Client: What is the target, and where does the binder sit?

Consultant: It is an Acb2/Tad1 hairpin domain-containing protein from Microbacterium, possibly just one domain of it. The site combines a short helix and its flanking loops with helical surfaces further along the chain. Every structure and effect on binding here comes from computation, not from measurement.

Client: The target sequence is: MTKETVVPVPAETPVEQTPTPLPPELASRFVTAATSEAPSQDQVAIVRQNAGAITTAAEQLAQLPDSRYKSLALTSLEEALMWANKAVFQ

The starting design, a 63-residue minibinder, is: SPKELWRRVGERVARMFLREAAERRREIGSEEEFYRTVDYLLLKYGNILFMTYAKEYDEAQNQ

Predicted starting complex, target first:
Amino acid sequence: MTKETVVPVPAETPVEQTPTPLPPELASRFVTAATSEAPSQDQVAIVRQNAGAITTAAEQLAQLPDSRYKSLALTSLEEALMWANKAVFQ
Amino acid sequence: SPKELWRRVGERVARMFLREAAERRREIGSEEEFYRTVDYLLLKYGNILFMTYAKEYDEAQNQ
């Protein structure tokens, strides 16, 4: 029967720092897909413009009555932005 | 510098990607479904990387 101080609950490692069993190639896949070269100023400008256009559209759609159709529309815009920005780098 | 900013943001976002991938690994038993999810996460966090870099790049240039 341990009457601990209850205080040192998470004294050791936070849960998020506990290793997880991921395939080791996942990290290299992210690096390959996303981090090979820093974007140029022109590419940054295009990414900024893409975000602006999508945000403007999303602000208009957000005024629609709440429904799962509205949610799907907003999700579709989010996915469009993901693909548009990927297209900036080929 | 732009290269250092890209590297720092890239490392930060890579950890976010891996953390969510680990959560999905525990939730999804099917290997096929897991790797489909990984493909989606690569796209999602790739976009987060670009958006985060563009924002911080712009902030560094505004004086």
């Amino acid at each position: 029967m341990t009457k601990e101080t209850v205080v040192p609950v998470p004294a050791e490692t936070p849960v998020e720092q506990t290793p997880t069993p991921l395939p080791p190639e996942l990290a290299s896949r992210f690096v390959t897909a996303a981090t090979s070269e820093a974007p140029s100023q022109d590419q940054v400008a295009i990414v900024r413009q893409n975000a602006g256009a999508i945000t403007t559209a999303a602000e208009q759609l957000a005024q629609l009555p709440d429904s799962r159709y509205k949610s799907l529309a907003l999700t579709s815009l989010e996915e469009a932005l993901m693909w548009a920005n990927k297209a900036v780098f080929q | 510098s732009p290269k250092e900013l890209w590297r720092r943001v890239g490392e930060r976002v890579a950890r976010m990607f891996l953390r969510e991938a680990a959560e999905r690994r525990r939730e999804i038993g099917s290997e096929e479904e897991f790797y489909r999810t990984v493909d989606y996460l690569l796209l999602k966090y790739g976009n987060i990387l670009f958006m985060t870099y563009a924002k911080e790049y712009d902030e560094a240039q505004n004086q």

How do they fit together?

Consultant: The binder has two helices. The first lies against target Leu22, Leu26, Phe30 and the loop around Pro39. The second shares that surface and extends to target Val44, Arg48 and the stretch from Leu81 to Phe89. All mutations are in the binder, and each mutant is compared with the running best, initially this design.

Client: Quick sanity check on arginine 19 to asparagine with asparagine 47 to tryptophan: gain, loss, or wash?

Consultant: A predicted loss. Binder Arg19 has no steady contact, whereas Asn47 rests against target Met82 and hydrogen-bonds to Asn85. Tryptophan may be too bulky there, but the mutant cannot be placed reliably, so that is only an inference.

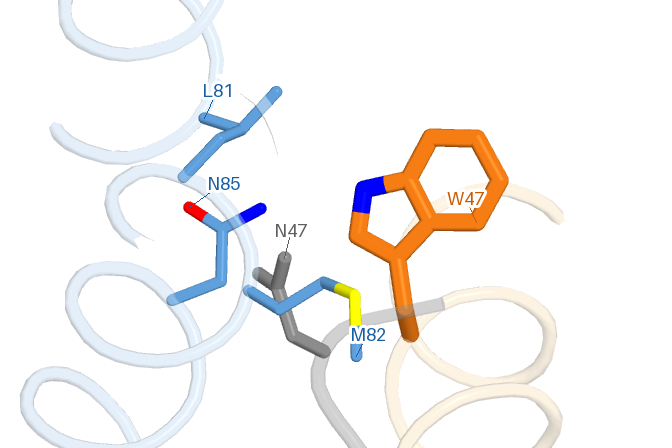
Asparagine 47 to tryptophan, with the old side chain gray, the new one orange, and target Leu81, Met82 and Asn85 blue. Throughout, dashed lines are the polar contacts of just the one model drawn; a bond that most other predictions lack is treated as absent in the text.

Client: Is alanine 14 to glutamate deleterious to binding?

Consultant: No, it is predicted to be advantageous, and it becomes the running best. This first-helix position touches target Phe30 both before and after. The longer side chain might cover the ring better, but the contacts alone don't explain the gain.

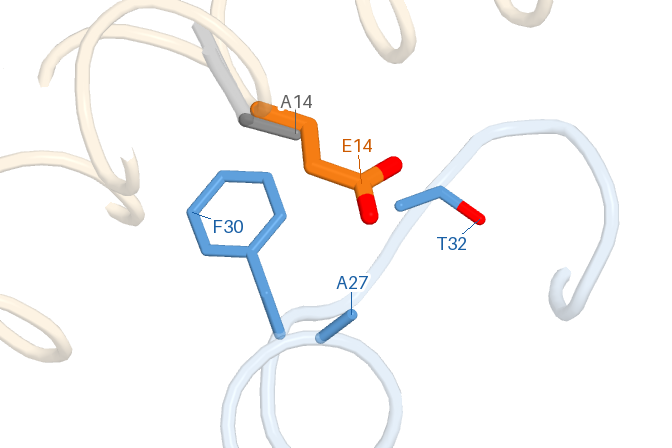
Alanine 14 to glutamate, beside target Ala27, Phe30 and Thr32.

Client: Categorise leucine 18 to proline: affinity-enhancing, affinity-reducing, or affinity-neutral.

Consultant: Strongly affinity-reducing in the prediction. Binder Leu18 leans on target Ala27, while the mutant has no dependable placement. Proline lacks the backbone hydrogen that helical bonding needs, so it probably distorts the first helix.

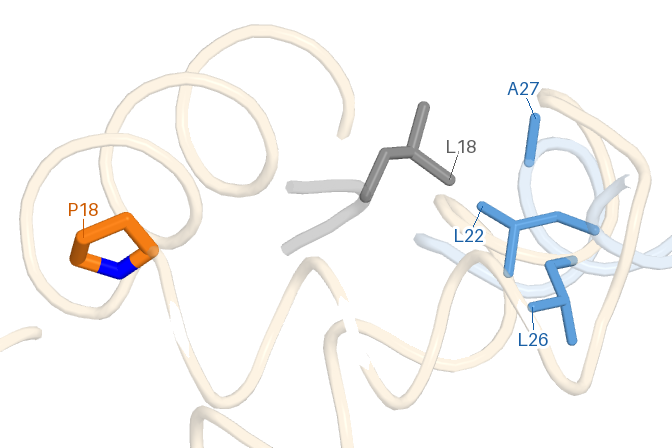
Leucine 18 to proline, overlaid on the earlier design's pose, with target Leu22, Leu26 and Ala27.

Client: What do alanine 22 to isoleucine and tyrosine 35 to methionine do to binding?

Consultant: Nothing notable; predicted binding holds steady, and neither is kept. Binder Ile22 meets target Leu22 as alanine does. Binder Tyr35 touches target Pro23 and hydrogen-bonds to Glu25, whereas methionine only grazes Arg29. Either the tyrosine's contacts matter little or the isoleucine compensates.

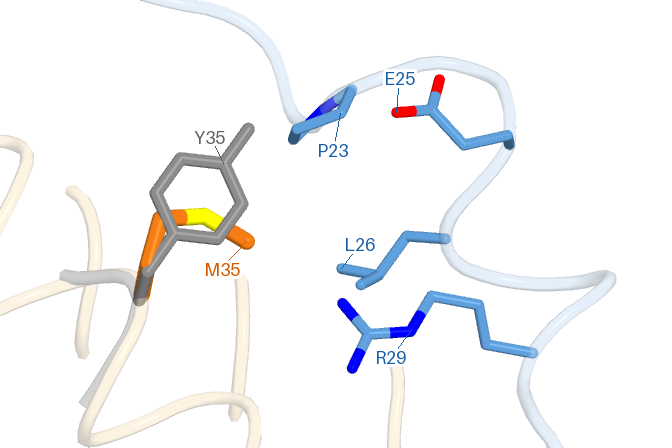
Tyrosine 35 to methionine, near target Pro23, Glu25, Leu26 and Arg29.

Client: Phenylalanine 17 to isoleucine with aspartate 58 to tyrosine: gain, loss, or wash?

Consultant: A computed wash, so the running best stands. Binder position 17 keeps target Phe30 but loses Leu26. Position 58 trades a salt bridge with target Arg48 for packing against Val44 and Arg48. Small effects may be cancelling.

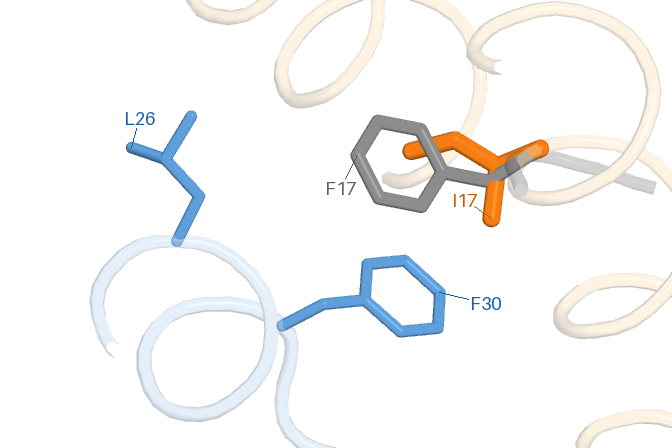
Phenylalanine 17 to isoleucine, with target Leu26 and Phe30.

Client: Is lysine 3 to glutamine with phenylalanine 50 to valine deleterious?

Consultant: No, the predicted advantage is large, and both carry forward. Binder Lys3 has no lasting contact, but glutamine hydrogen-bonds to the target backbone at Ser36 and Ala38. On the second helix, Phe50 touches target Phe89, while valine reaches Val47 and Asn85 as well. An amide suits exposed loop backbone, and a smaller hydrophobic group may let the helix settle closer, though the credit can't be divided.

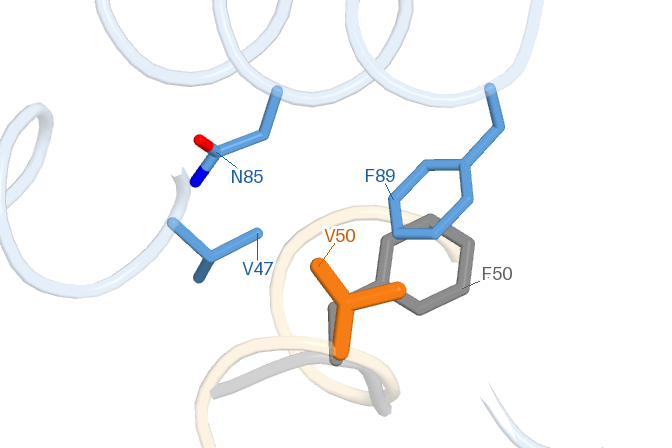
Phenylalanine 50 to valine, among target Val47, Asn85 and Phe89.

Client: How would you categorise phenylalanine 17 to isoleucine with leucine 43 to aspartate?

Consultant: Sharply affinity-reducing, as modelled. Binder Leu43 lies across target Met82, Trp83 and Lys86. Aspartate forms a salt bridge with that lysine but loses the tryptophan, and binder Ile17 only brushes target Phe30. Since Ile17 is tolerated in the earlier pairing, a charge in a hydrophobic spot is the likelier cause.

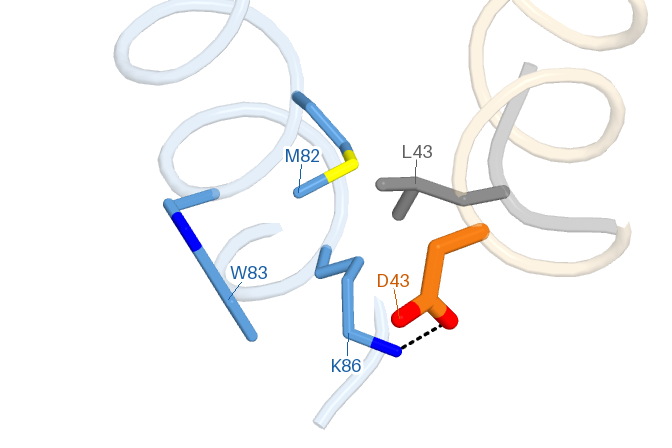
Leucine 43 to aspartate, facing target Met82, Trp83 and Lys86.

Client: What happens to binding with phenylalanine 34 to methionine and aspartate 58 to glutamate?

Consultant: It is expected to stay about level, and neither is adopted. Methionine sits more closely against target Pro23 and Leu26 than the ring it replaces, but binder Phe17 loses target Leu26. Glutamate preserves the salt bridge to target Arg48.

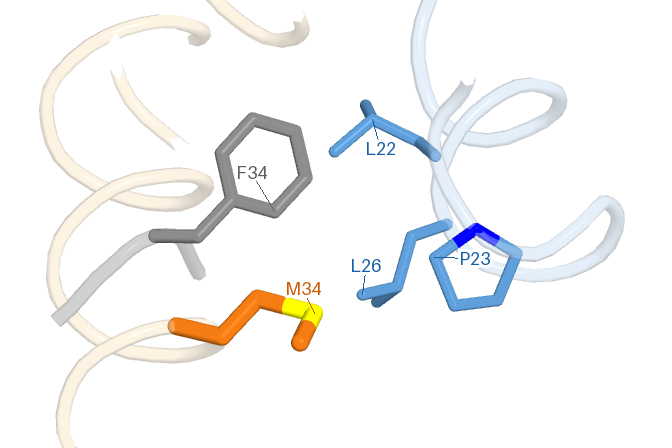
Phenylalanine 34 to methionine, beside target Leu22, Pro23 and Leu26.

Client: Quick check on glutamate 14 to phenylalanine with lysine 44 to phenylalanine: gain, loss, or wash?

Consultant: A modelled loss. Binder position 14 still touches target Phe30, and position 44 still touches target Met82, so the rings find no new partners. Binder Leu18 also loses target Ala27. The contacts don't show which mutation is responsible.

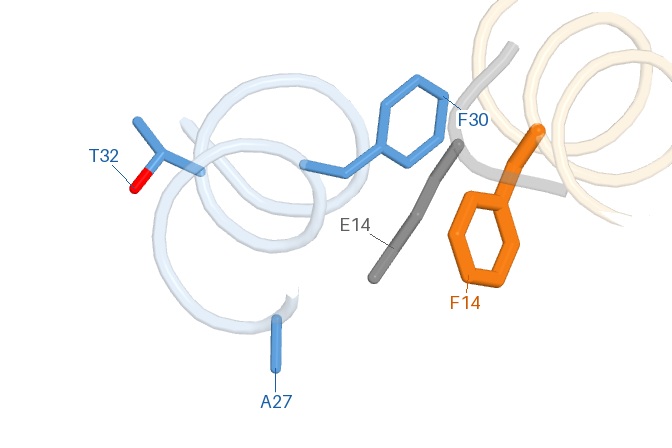
Glutamate 14 to phenylalanine, near target Ala27, Phe30 and Thr32.

Client: Is methionine 51 to tyrosine with aspartate 58 to glutamate deleterious?

Consultant: Yes, severely so in the prediction. Binder Met51 touches target Leu81, and tyrosine adds Val47, Ala51 and a hydrogen bond to Asn85. Binder Glu58 retains the bridge to target Arg48. These contacts don't explain the drop. With Glu58 tolerated in another mutant, I suspect the rigid ring crowds the target helices.

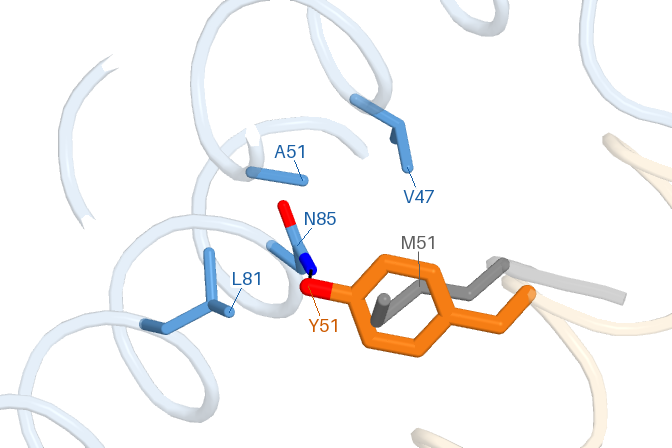
Methionine 51 to tyrosine, with target Val47, Ala51, Leu81 and Asn85.

Client: Categorise phenylalanine 34 to isoleucine with valine 50 to aspartate.

Consultant: Affinity-reducing by a wide computed margin. Binder position 34 makes only glancing contact either way. Binder Val50 nestles among target Val47, Asn85 and Phe89, and aspartate keeps only Phe89. Stripping water from a carboxylate is costly, which plausibly hurts in such nonpolar surroundings.

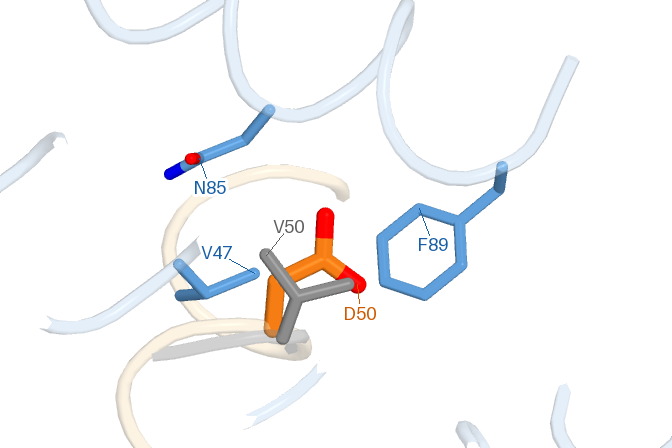
Valine 50 to aspartate, with the old binder overlaid on the new pose, beside target Val47, Asn85 and Phe89.

Client: What does alanine 54 to tyrosine do to binding?

Consultant: Little, by prediction, so it isn't kept. Alanine, late in the second helix, just skims target Val44, Val47 and Arg48. Tyrosine lies against target Val47, Arg48 and Ala51, but the cost of accommodating the ring may offset the extra contact.

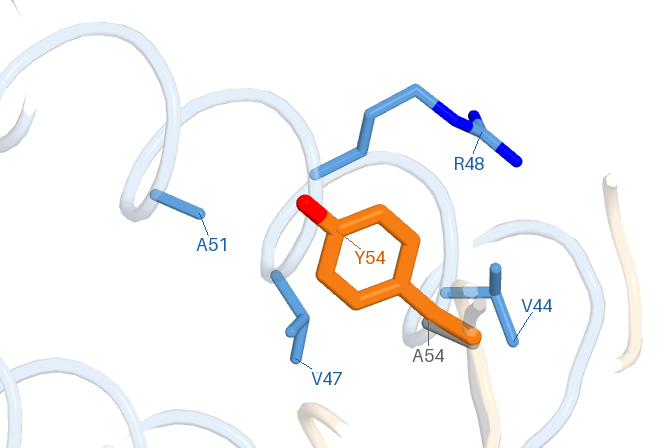
Alanine 54 to tyrosine, opposite target Val44, Val47, Arg48 and Ala51.

Client: Alanine 54 to valine with tyrosine 57 to leucine: gain, loss, or wash?

Consultant: A predicted gain, and both join the running best. Valine turns alanine's faint contacts with target Val44, Val47 and Arg48 into close packing. Leucine gives up tyrosine's hydrogen bond to target Gln41 and rests on Val44. Binder Met51 also picks up target Ala51. Compact aliphatic groups seem to suit this helix face, although neither mutation is assessed alone.

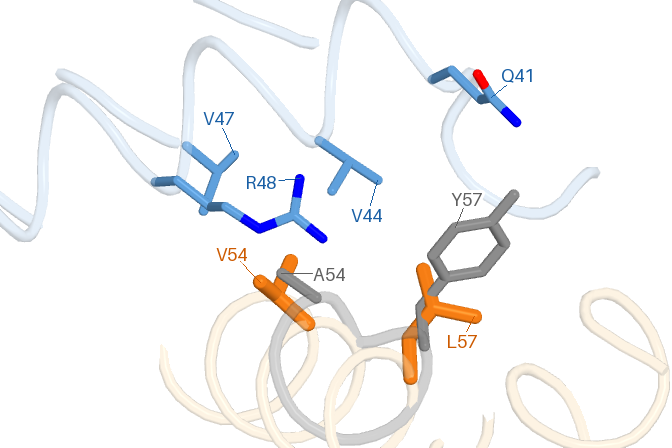
Alanine 54 to valine and tyrosine 57 to leucine, along target Gln41, Val44, Val47 and Arg48.

Client: Is arginine 26 to methionine with leucine 43 to tyrosine deleterious?

Consultant: Yes, it is computed to be highly deleterious. Binder position 26 merely shifts a faint contact from target Gln17 to Val15. Tyrosine at 43 keeps target Trp83 but loses Met82 and Lys86. Taken with the aspartate mutant, this suggests that leucine's shape matters along with its hydrophobicity.

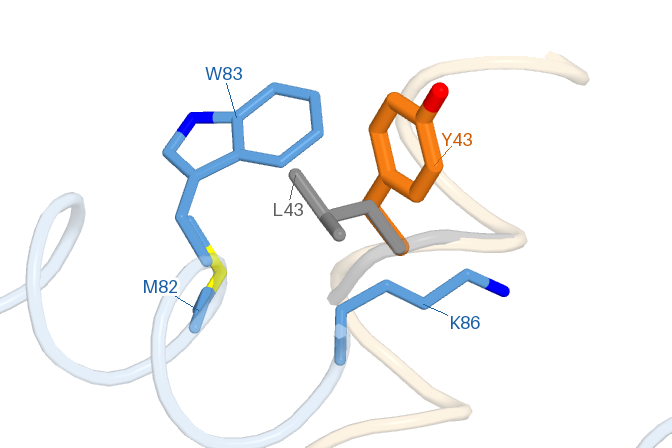
Leucine 43 to tyrosine, beside target Met82, Trp83 and Lys86.

Client: Which category fits phenylalanine 17 to isoleucine with asparagine 47 to phenylalanine?

Consultant: Affinity-reducing, as predicted. Binder Phe47 touches target Leu81, Met82 and Asn85, but cannot make asparagine's hydrogen bond to Asn85. Binder Ile17 again loses target Leu26, and other first-helix contacts slip too. The missing hydrogen bond is a plausible contributor.

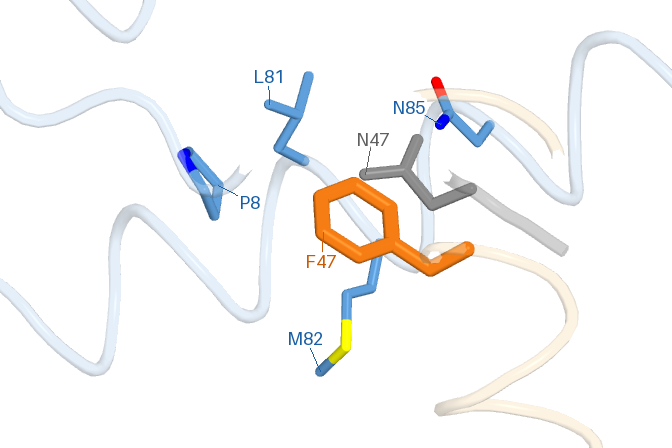
Asparagine 47 to phenylalanine, with target Pro8, Leu81, Met82 and Asn85.

Client: What does valine 50 to proline do?

Consultant: It weakens predicted binding. In the running best, valine touches target Asn85 and Phe89, while proline retains only Phe89. Binder Lys44 also loses target Met82, which would fit a disturbance of the second helix.

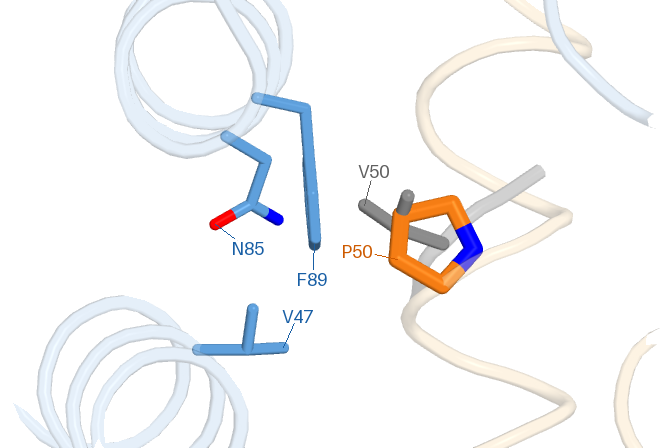
Valine 50 to proline, near target Val47, Asn85 and Phe89.

Client: Sanity check on asparagine 47 to isoleucine with methionine 51 to histidine: gain, loss, or wash?

Consultant: A large predicted loss. Isoleucine stays against target Met82 but forfeits the hydrogen bond to Asn85. Histidine loses methionine's contact with target Ala51 and finds no steady replacement. Removing a polar link and a neighbouring hydrophobic contact may both contribute.

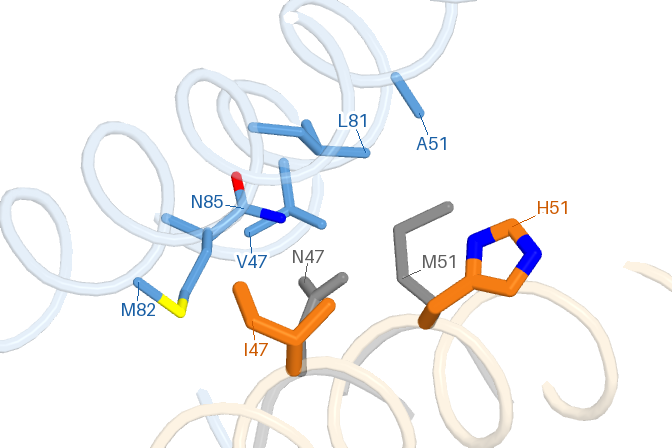
Asparagine 47 to isoleucine and methionine 51 to histidine, with target Val47, Ala51, Leu81, Met82 and Asn85.

Client: Is arginine 26 to alanine deleterious?

Consultant: No, it is modelled as neutral, and the running best stands. The arginine, at the end of the first helix, scarcely reaches target Gln17, and alanine has no steady contact. There seems little to lose.

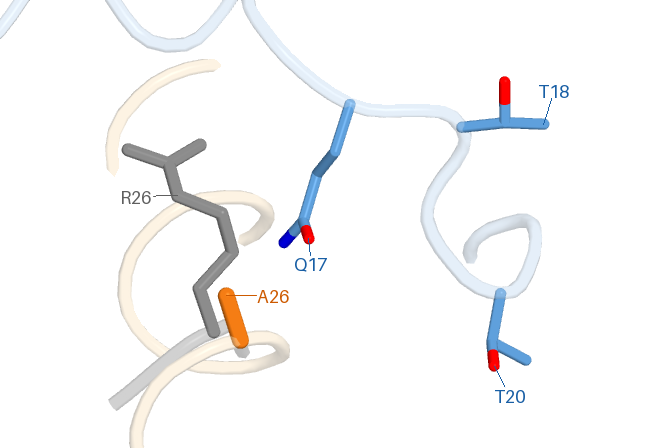
Arginine 26 to alanine, near target Gln17, Thr18 and Thr20.

Client: Categorise arginine 7 to tyrosine.

Consultant: Affinity-neutral by prediction, and not carried forward. The arginine makes no persistent contact, and tyrosine only grazes target Ser36, so this first-helix position appears peripheral.

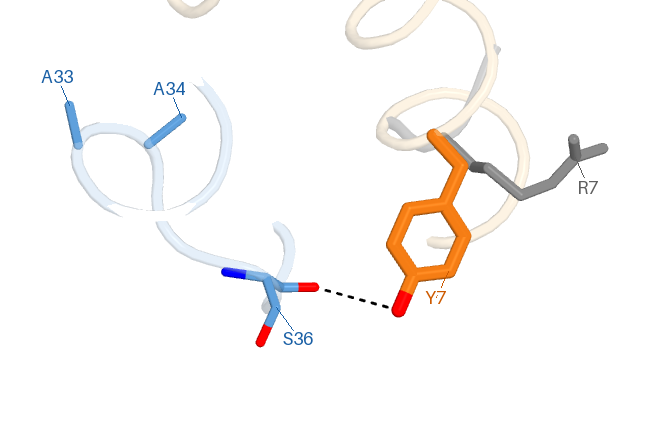
Arginine 7 to tyrosine, beside target Ala33, Ala34 and Ser36.

Client: Which design ranks best overall?

Consultant: The one combining lysine 3 to glutamine, alanine 14 to glutamate, phenylalanine 50 to valine, alanine 54 to valine and tyrosine 57 to leucine. Its predicted binding is far better than the starting design's, and its interface is modelled with confidence.

Its sequence is: SPQELWRRVGERVERMFLREAAERRREIGSEEEFYRTVDYLLLKYGNILVMTYVKELDEAQNQ

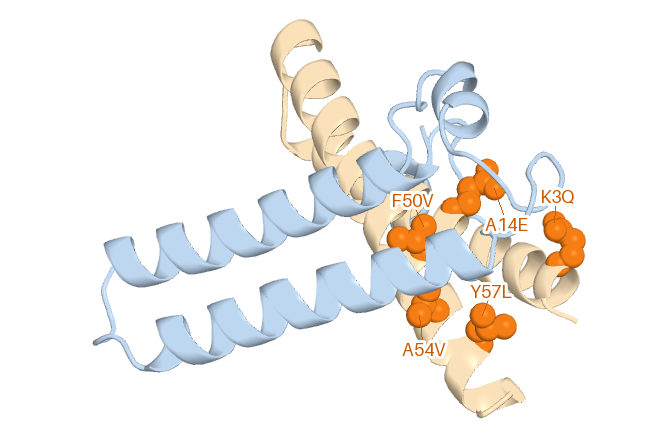
The whole final complex, with the target pale blue, the binder pale orange, and side chains that differ from the start as orange spheres.

Client: So what does this target want from a binder?

Consultant: The predictions favor closely fitted, modestly sized side chains on the second helix. Binder Leu43 covers target Met82, Trp83 and Lys86, and binder Asn47 supplies an amide for target Asn85. Binder Val50, Met51, Val54 and Leu57 then form a nonpolar strip against target Phe89, Ala51, Val47 and Val44. Much of this evidence comes from paired mutations, so individual preferences remain inferences.

On the first helix, they favor Glu14 beside target Phe30, and Gln3, introduced together with Val50, bonding to the target's loop backbone. Binder Val13, Phe17 and Leu18 cover the hydrophobic patch around target Leu26 and Phe30, and binder Trp6 lies on the loop at target Pro39. Binder Asp39 and Asp58 pair with target Arg29 and Arg48 respectively, though position 58 appears tolerant of change, as do binder positions 7 and 26.

The predictions disfavor proline within either helix, aspartate at binder positions 43 or 50, aromatic rings at 43, 47 or 51, and giving up the amide at 47. They favor a side chain that fits its space over one that simply touches more of the target.